Biochemist: The target is an importin N-terminal domain-containing protein from Euphyllophyta: MAFSSADLLAVCGLLEKALSQDESLRKPAESALTAGENNPGFCSLLLEIMASKDINVNSSARWLASVYLKNNINHCWRVRRDSPVTDEEKSYVRNKLLDLIREENSQIAVQLALVICKIARFDYPKEW

The starting nanobody, numbered sequentially, is: EVQLVESGGGLVQAGGSLRLSCVASGITFRIKAYAWYRQPPGNERDWVATIAGKKADYADSVKGRFTVSRDNAKNTLYLQMNSLEPEDTATYYCWDLVSDIWGQGTLVTVSS

Predicted structure:
Amino acid sequence: MAFSSADLLAVCGLLEKALSQDESLRKPAESALTAGENNPGFCSLLLEIMASKDINVNSSARWLASVYLKNNINHCWRVRRDSPVTDEEKSYVRNKLLDLIREENSQIAVQLALVICKIARFDYPKEW
Amino acid sequence: EVQLVESGGGLVQAGGSLRLSCVASGITFRIKAYAWYRQPPGNERDWVATIAGKKADYADSVKGRFTVSRDNAKNTLYLQMNSLEPEDTATYYCWDLVSDIWGQGTLVTVSS
């Protein structure tokens, strides 16, 4: 999955705008985040933000990344003709989630568990 | 760094049309999301339209009259403005939501 540090910072900025009380910032940012799921690798990027230990990534943005990640899984994880999520990305996300379980504090562990459960509805036991 | 330059503004009579352009340069992102805003004289900046991926959204005041589009090969965002009215008079700005960079604006004046 090829994304840059600039892409990660940009999506963090969109998440912060989507948390804004200013509707003129929030609505366009929400639209951009929703459209983002059509880009290959977006699930992986959201997961990296959600799991970030960088003190500069605030917890509300990490939480909102989990919401968009769960939505992305709901919309795109099933096999369909136009899915932006490849089998390669699915494997990457499943493996990354398993690595993150043991490194996570209790607050983030709840969010990771919800993501794992969402994926397991599709993939367990055959793929996972 | 990302820079945005608007052009295409000018004086037009009511009922006329204009096409605004916004040329983006600098580092690009995999996620593309842009917006047009306008600031009428003496008033606050108002949202006009957003284009993110293939989806375009419009403010009610311009829906049906304005069309936002993007030419990826030219790195250019367009706003086609039809059936212009005097209340459309404003400085029009493009905004790259991903980089959080604004253009300098282009003035549109619609005379009655």
């Amino acid at each position: 999955m090829a994304f840059s540090s600039a892409d990660l910072l940009a999506v963090c900025g969109l998440l912060e705008k989507a948390l804004s009380q200013d509707e003129s910032l929030r609505k366009p940012a929400e639209s951009a985040l929703t459209a983002g799921e059509n880009n290959p690798g977006f699930c992986s990027l959201l997961l990296e933000i959600m799991a970030s230990k960088d003190i500069n990534v605030n917890s509300s943005a990490r939480w909102l990344a989990s919401v968009y990640l769960k939505n992305n899984i709901n919309h795109c994880w099933r096999v369909r003709r136009d899915s932006p999520v490849t089998d390669e990305e699915k494997s990457y996300v499943r493996n990354k989630l398993l690595d993150l379980i043991r490194e996570e504090n209790s607050q983030i562990a709840v969010q990771l568990a919800l993501v794992i459960c969402k994926i397991a509805r599709f993939d367990y036991p055959k793929e996972w | 760094e990302v820079q945005l330059v608007e052009s295409g503004g000018g004086l037009v009579q009511a009922g006329g049309s204009l096409r605004l352009s916004c040329v983006a340069s600098g580092i690009t992102f995999r996620i593309k999301a842009y917006a047009w805003y306008r600031q009428p004289p003496g008033n606050e900046r108002d949202w006009v339209a957003t284009i993110a991926g293939k989806k375009a959204d419009y403010a009610d005041s311009v829906k049906g009259r304005f069309t936002v589009s993007r030419d990826n090969a030219k790195n250019t965002l367009y706003l086609q403005m039809n059936s212009l009215e005097p209340e459309d008079t404003a400085t029009y700005y493009c905004w790259d939501l991903v980089s959080d960079i604004w253009g300098q604006g282009t003035l549109v004046t619609v005379s009655s």

All structures and binding effects here are computed by a predictive model, not measured.

What is your verdict on the binder's Arg30→Gly: help, hindrance or neither?

Structural biologist: A predicted hindrance. In CDR1, Arg30 hydrogen-bonds to the backbone of target Ala2 and Pro40, and through its own backbone to Asp7. Glycine only grazes target Asp7 and Asn39, and new packing elsewhere apparently cannot compensate.

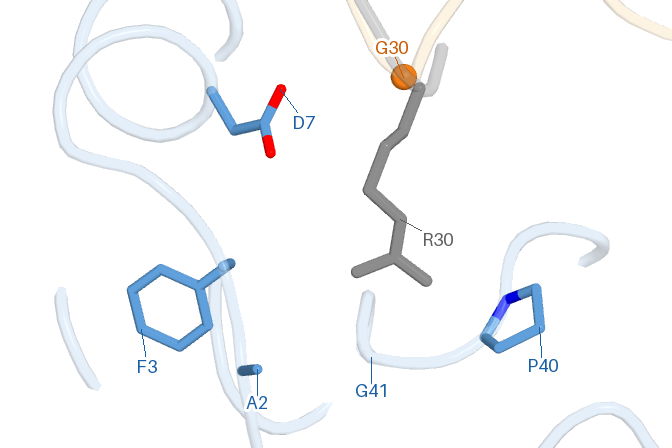
Arg30→Gly near target Ala2, Asp7 and Pro40, with the old side chain gray, the new orange and target residues blue. In every panel, a dashed line is a polar contact in that particular model; the discussion ignores those that don't recur across predictions.

Biochemist: Does the Ala33→Val variant outperform the incumbent, our best design so far?

Structural biologist: No, it is predicted to underperform badly. This CDR1 alanine rests against target Ala32, while valine yields no reliable pose, perhaps from crowding.

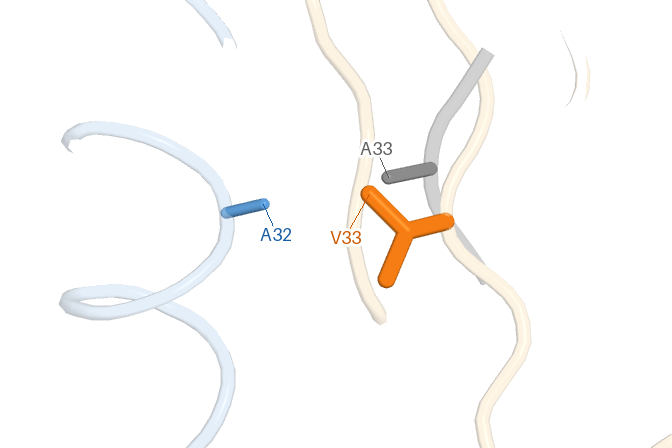
Ala33→Val beside target Ala32.

Biochemist: Characterise the effect of Thr50→Asp.

Structural biologist: Unfavourable: predicted binding suffers. Thr50 in CDR2 lies against target Pro28. Aspartate leaves the placement uncertain, plausibly because a charge suits that nonpolar ring poorly.

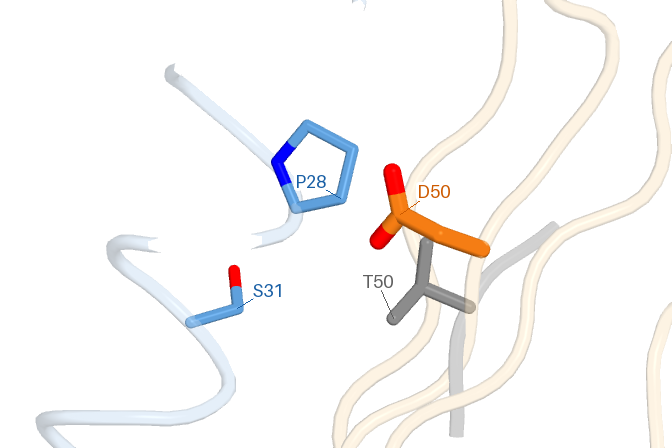
Thr50→Asp near target Pro28 and Ser31.

Biochemist: Does Asp100→Glu make the association less stable?

Structural biologist: No, the modelled association becomes more stable. Both CDR3 residues touch target Lys17, but glutamate, one carbon longer, also forms a salt bridge. Binder Trp47 gains packing on target Lys27 and Pro28, and binder Leu97 on Leu14. This becomes the incumbent.

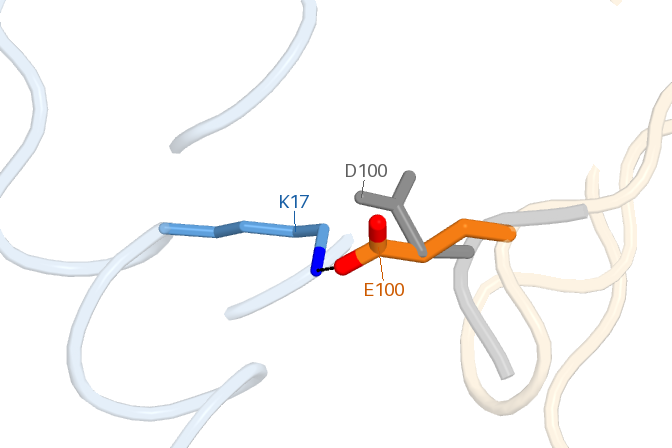
Asp100→Glu beside target Lys17.

Biochemist: With Glu100 in place, would Ala33→Val help or hurt?

Structural biologist: Hurt, the model says. Valine presses on target Ala32, which alanine now only brushes, but binder Phe29 loses target Ala10. The added bulk may displace CDR1.

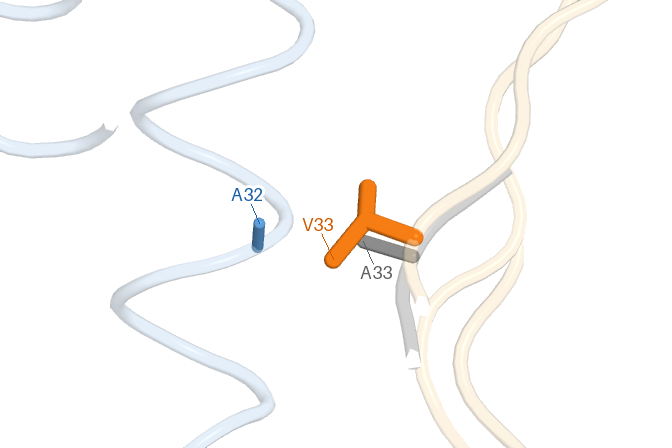
Ala33→Val next to target Ala32.

Biochemist: Quick question: do Gly53→Phe, Lys55→Arg and Leu97→Thr together improve binding?

Structural biologist: No, predicted binding is worse. In CDR2, Phe53 reaches target Asn38 and Arg55 meets Thr34 and Ala35. But in CDR3, threonine only skims target Leu14 and Pro28, where leucine packed, and binder Trp95 loses target Lys17 and Leu25. The CDR3 losses may outweigh the gains.

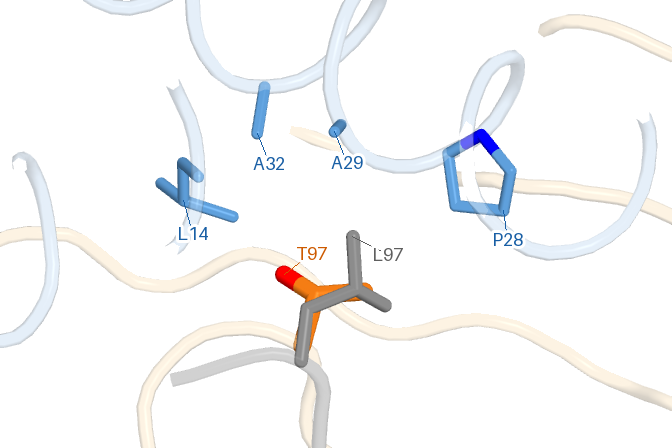
Leu97→Thr near target Leu14, Pro28 and Ala32.

Biochemist: Your verdict on Phe29→Asn, Arg30→Ser and Asp57→His?

Structural biologist: A major predicted hindrance, with no dependable pose. In the incumbent, Phe29 covers target Ala6, Asp7 and Ala10, Arg30 engages Phe3, Asp7 and Pro40, and Asp57 in CDR2 hydrogen-bonds to Ser31. No one replacement can take the blame.

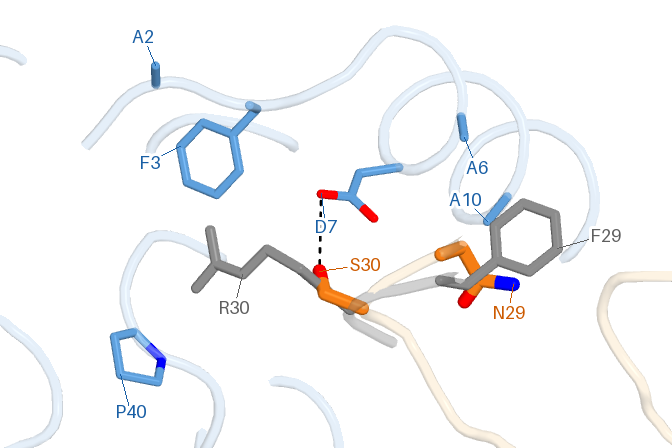
Arg30→Ser and Phe29→Asn near target Phe3, Ala6, Asp7, Ala10 and Pro40.

Biochemist: Does Thr50→Ile outperform the incumbent?

Structural biologist: No, they are predicted to perform alike. Isoleucine keeps the contact with target Pro28 but gives up Ser31, seemingly an even trade. Threonine stays.

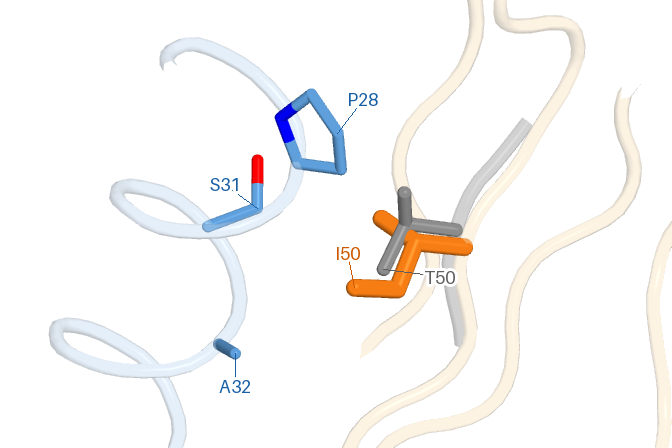
Thr50→Ile near target Pro28, Ser31 and Ala32.

Biochemist: Characterise Ile31→His, Ala52→Phe and Val98→Phe together.

Structural biologist: Very unfavourable for predicted binding, with no convincing pose. Ile31 in CDR1 had nestled against target Phe3 and Phe42, Ala52 in CDR2 against Ala32, and Val98 in CDR3 had grazed Ala10. Three new rings may overfill the interface.

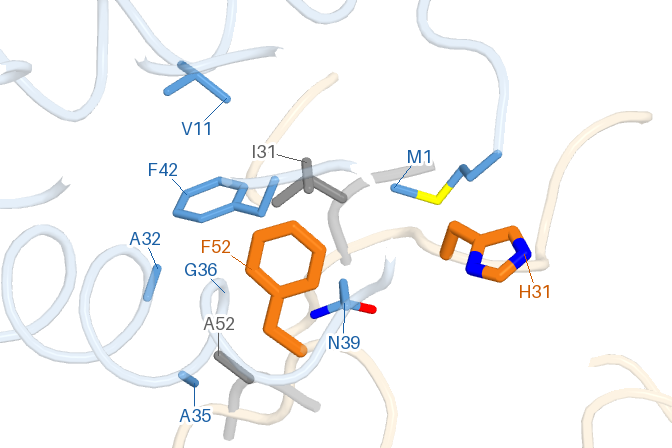
Ala52→Phe and Ile31→His near target Ala32, Ala35 and Phe42.

Biochemist: Do Thr50→Ile, Leu97→Phe and Glu100→Tyr destabilise the association?

Structural biologist: Yes, sharply in the prediction, and the binder cannot be placed reliably. Ile50 was neutral alone, so suspicion falls on the other two. Tyrosine cannot form the salt bridge to target Lys17, and phenylalanine may not fit against target Leu14 and Pro28.

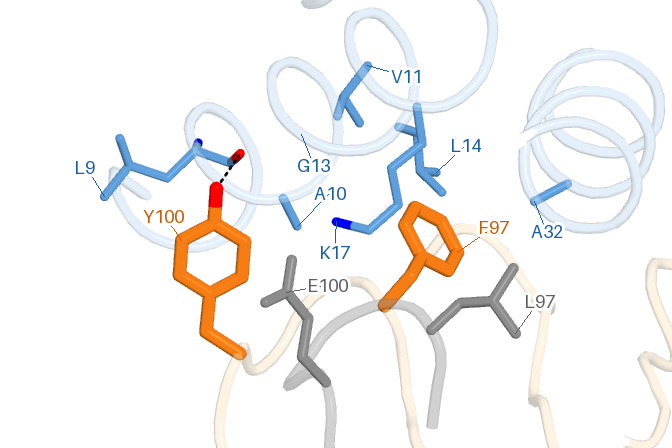
Leu97→Phe and Glu100→Tyr near target Leu14 and Lys17.

Biochemist: Would Leu97→Gln help or hurt?

Structural biologist: It is expected to hurt badly, and no trustworthy pose emerges. Target Leu14 and Pro28 offer leucine a greasy surface, which probably suits a polar amide poorly.

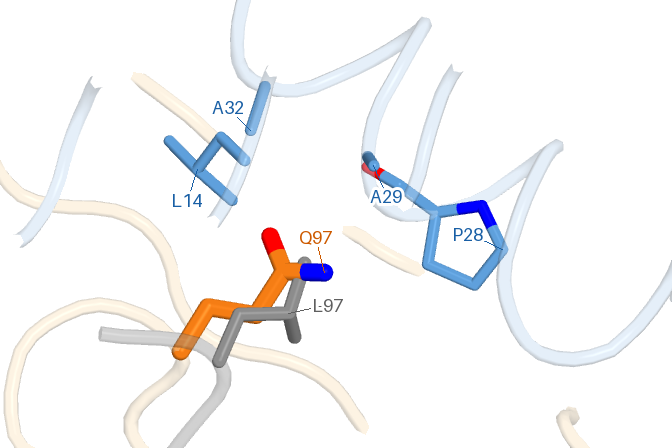
Leu97→Gln near target Leu14 and Pro28.

Biochemist: Do Gly53→Phe, Lys55→Arg and Val98→Leu make it bind better?

Structural biologist: Yes, predicted binding goes up, and all three join the incumbent. Phe53 packs on target Asn38, where glycine had no steady contact. Arg55 lies along target Ser31, Thr34 and Ala35, whereas lysine just brushed Thr34. Leu98 reaches target Ala10 and Leu14, though binder Trp95 loses Leu25. Broader packing probably explains the gain, but I cannot apportion it.

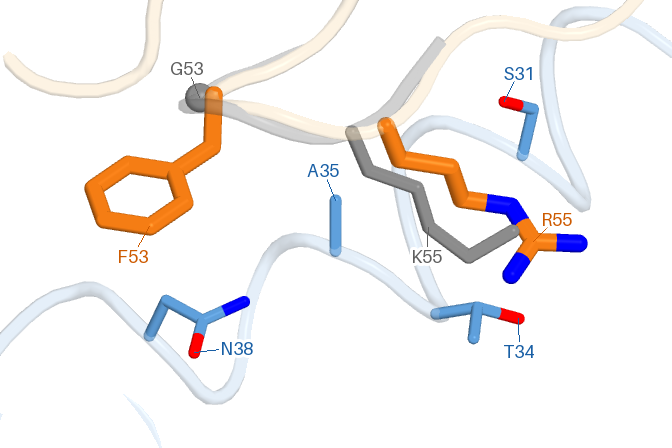
Lys55→Arg and Gly53→Phe near target Ser31, Thr34, Ala35 and Asn38.

Biochemist: And the verdict on Arg30→Ser, Leu98→Val and Glu100→Asp?

Structural biologist: A large hindrance in the model. Ser30 hydrogen-bonds to target Asp7 but loses Met1, Phe3 and Pro40. Val98 no longer reaches target Leu14, and Asp100 drops the salt bridge to Lys17. Each shorter side chain surrenders something, and binder Ile31 also leaves target Phe42.

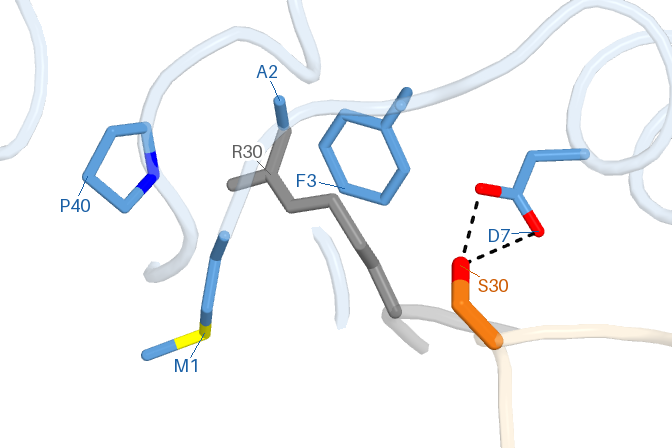
Arg30→Ser near target Met1, Phe3, Asp7 and Pro40.

Biochemist: Does Leu97→Thr alone outperform the incumbent?

Structural biologist: No, its predicted binding is far worse. Threonine keeps target Pro28 but misses Leu14, and binder Arg30 loses hydrogen bonds to target Met1 and Asp7. Taken with the glutamine result, this suggests the position needs both reach and hydrophobicity.

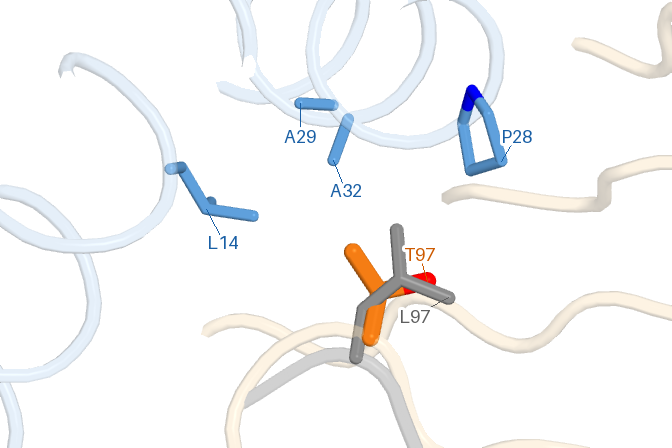
Leu97→Thr near target Leu14 and Pro28.

Biochemist: Characterise Ile31→Tyr, Arg55→Tyr and Leu98→Ile.

Structural biologist: Strongly unfavourable in the prediction, with no settled pose. The original residues packed on target Phe3 and Phe42, Ser31 through Ala35, and Ala10 and Leu14, respectively. Shape mismatch is plausible, but its source is unclear.

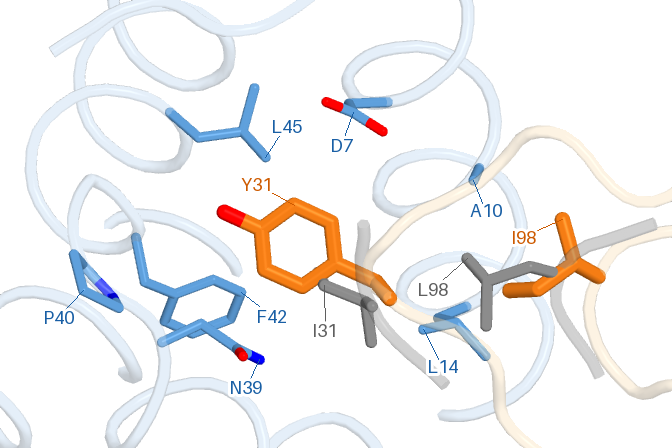
Ile31→Tyr and Leu98→Ile near target Ala10, Leu14 and Phe42.

Biochemist: Does Phe29→Tyr make the association less stable?

Structural biologist: Yes, much less stable as modelled. Tyrosine keeps target Ala6 but loses Asp7 and Ala10. Binder Ile31 picks up target Asp7, while binder Arg30 loses its links to Met1, Phe3 and Pro40. One added hydroxyl seems enough to unsettle CDR1.

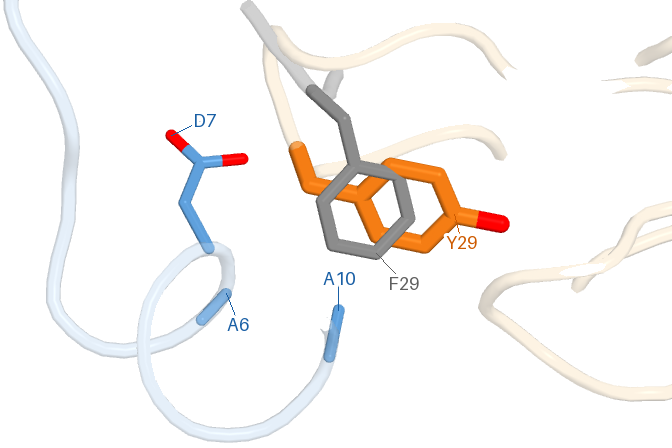
Phe29→Tyr near target Ala6, Asp7 and Ala10.

Biochemist: Would Ile31→Glu help or hurt?

Structural biologist: Hurt severely, by prediction, leaving no credible pose. Isoleucine sits against target Phe3 and Phe42, where burying a carboxylate would probably be costly.

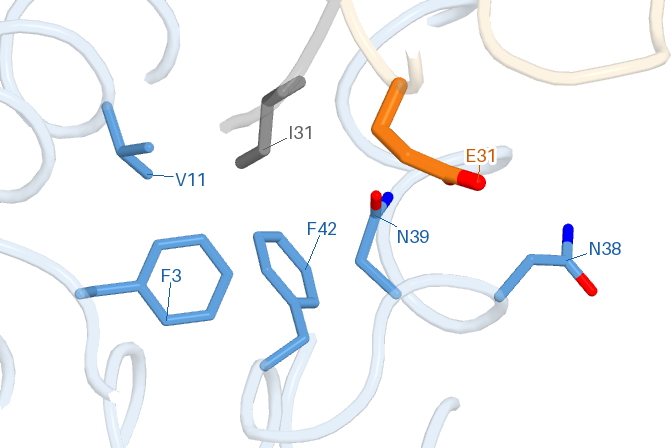
Ile31→Glu, laid onto the earlier design's pose, near target Phe3 and Phe42.

Biochemist: Does Thr50→Val improve binding?

Structural biologist: Yes, computed binding rises, making this the incumbent. Valine swaps threonine's hydroxyl for a methyl, keeping target Pro28 and releasing Ser31. Binder Arg55 now hydrogen-bonds to that serine, and binder Trp95 regains target Leu25. Since aspartate hurt and the larger isoleucine was neutral, compact and nonpolar seems the best fit.

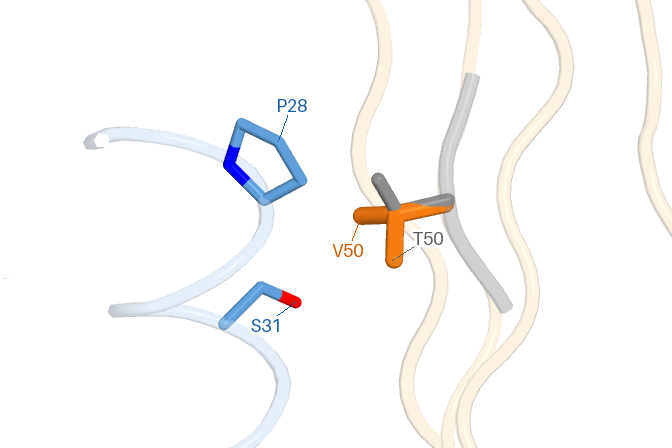
Thr50→Val near target Pro28 and Ser31.

Biochemist: What is the verdict on Ala52→Tyr, Phe53→Leu and Arg55→Ser?

Structural biologist: A large predicted hindrance, and the binder shifts. Position 52 moves from target Ala32 to Leu14 and Phe42, and position 53 from Asn38 to Asn39. Ser55 hydrogen-bonds to target Ala35 and Asn39 but gives up Ser31 and Thr34. Binder Phe29 loses target Ala6, Asp7 and Ala10, which the new contacts apparently cannot offset.

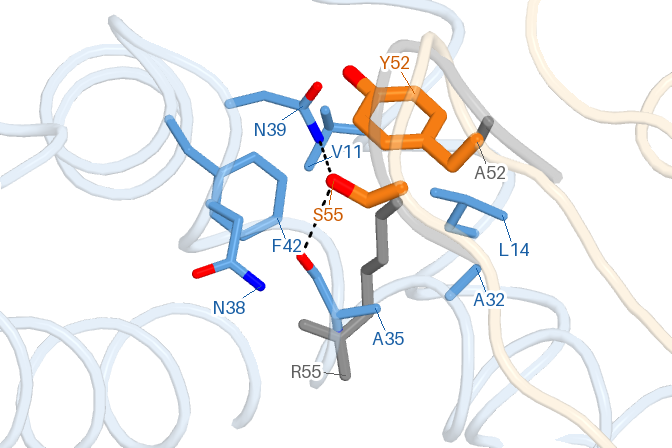
Ala52→Tyr and Arg55→Ser, with the old binder laid onto the new pose, near target Leu14, Ala35, Asn39 and Phe42.

Biochemist: Which design is best overall?

Structural biologist: The one carrying Thr50→Val, Gly53→Phe, Lys55→Arg, Val98→Leu and Asp100→Glu. It is predicted to bind far better than the start, with a confidently modelled interface: EVQLVESGGGLVQAGGSLRLSCVASGITFRIKAYAWYRQPPGNERDWVAVIAFKRADYADSVKGRFTVSRDNAKNTLYLQMNSLEPEDTATYYCWDLLSEIWGQGTLVTVSS

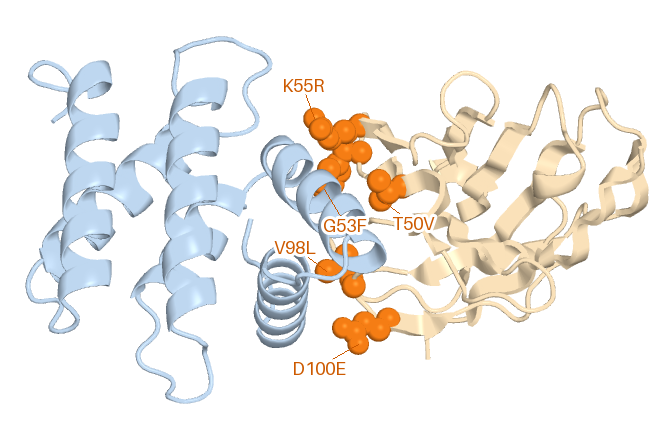
The whole final complex, with the target pale blue, the binder pale orange and side chains that differ from the start as orange spheres.

Biochemist: What does this target want from a binder?

Structural biologist: The predictions favour closely fitted hydrophobic side chains, supported by long charged ones. In CDR1, that means Phe29 on target Ala6, Asp7 and Ala10, Ile31 against Phe3 and Phe42, and Arg30 reaching the target's N-terminus. In CDR3, they favour Leu97 spanning target Leu14 and Pro28, and Glu100 pairing with Lys17. In CDR2, a compact, nonpolar Val50 suits target Pro28.

Binder Phe53, Arg55 and Leu98 extend the packing, though their predicted benefit is seen only as a group. Binder Tyr37, Trp47 and Trp95 contact the target between Lys17 and Pro28 but are never varied.

The predictions argue against polar or charged replacements at binder positions 31 and 97, aspartate at 50, tyrosine at 29, and shortening Arg30. They also favour keeping Ala33 small, and possibly Ala52, although that is enlarged only alongside other replacements.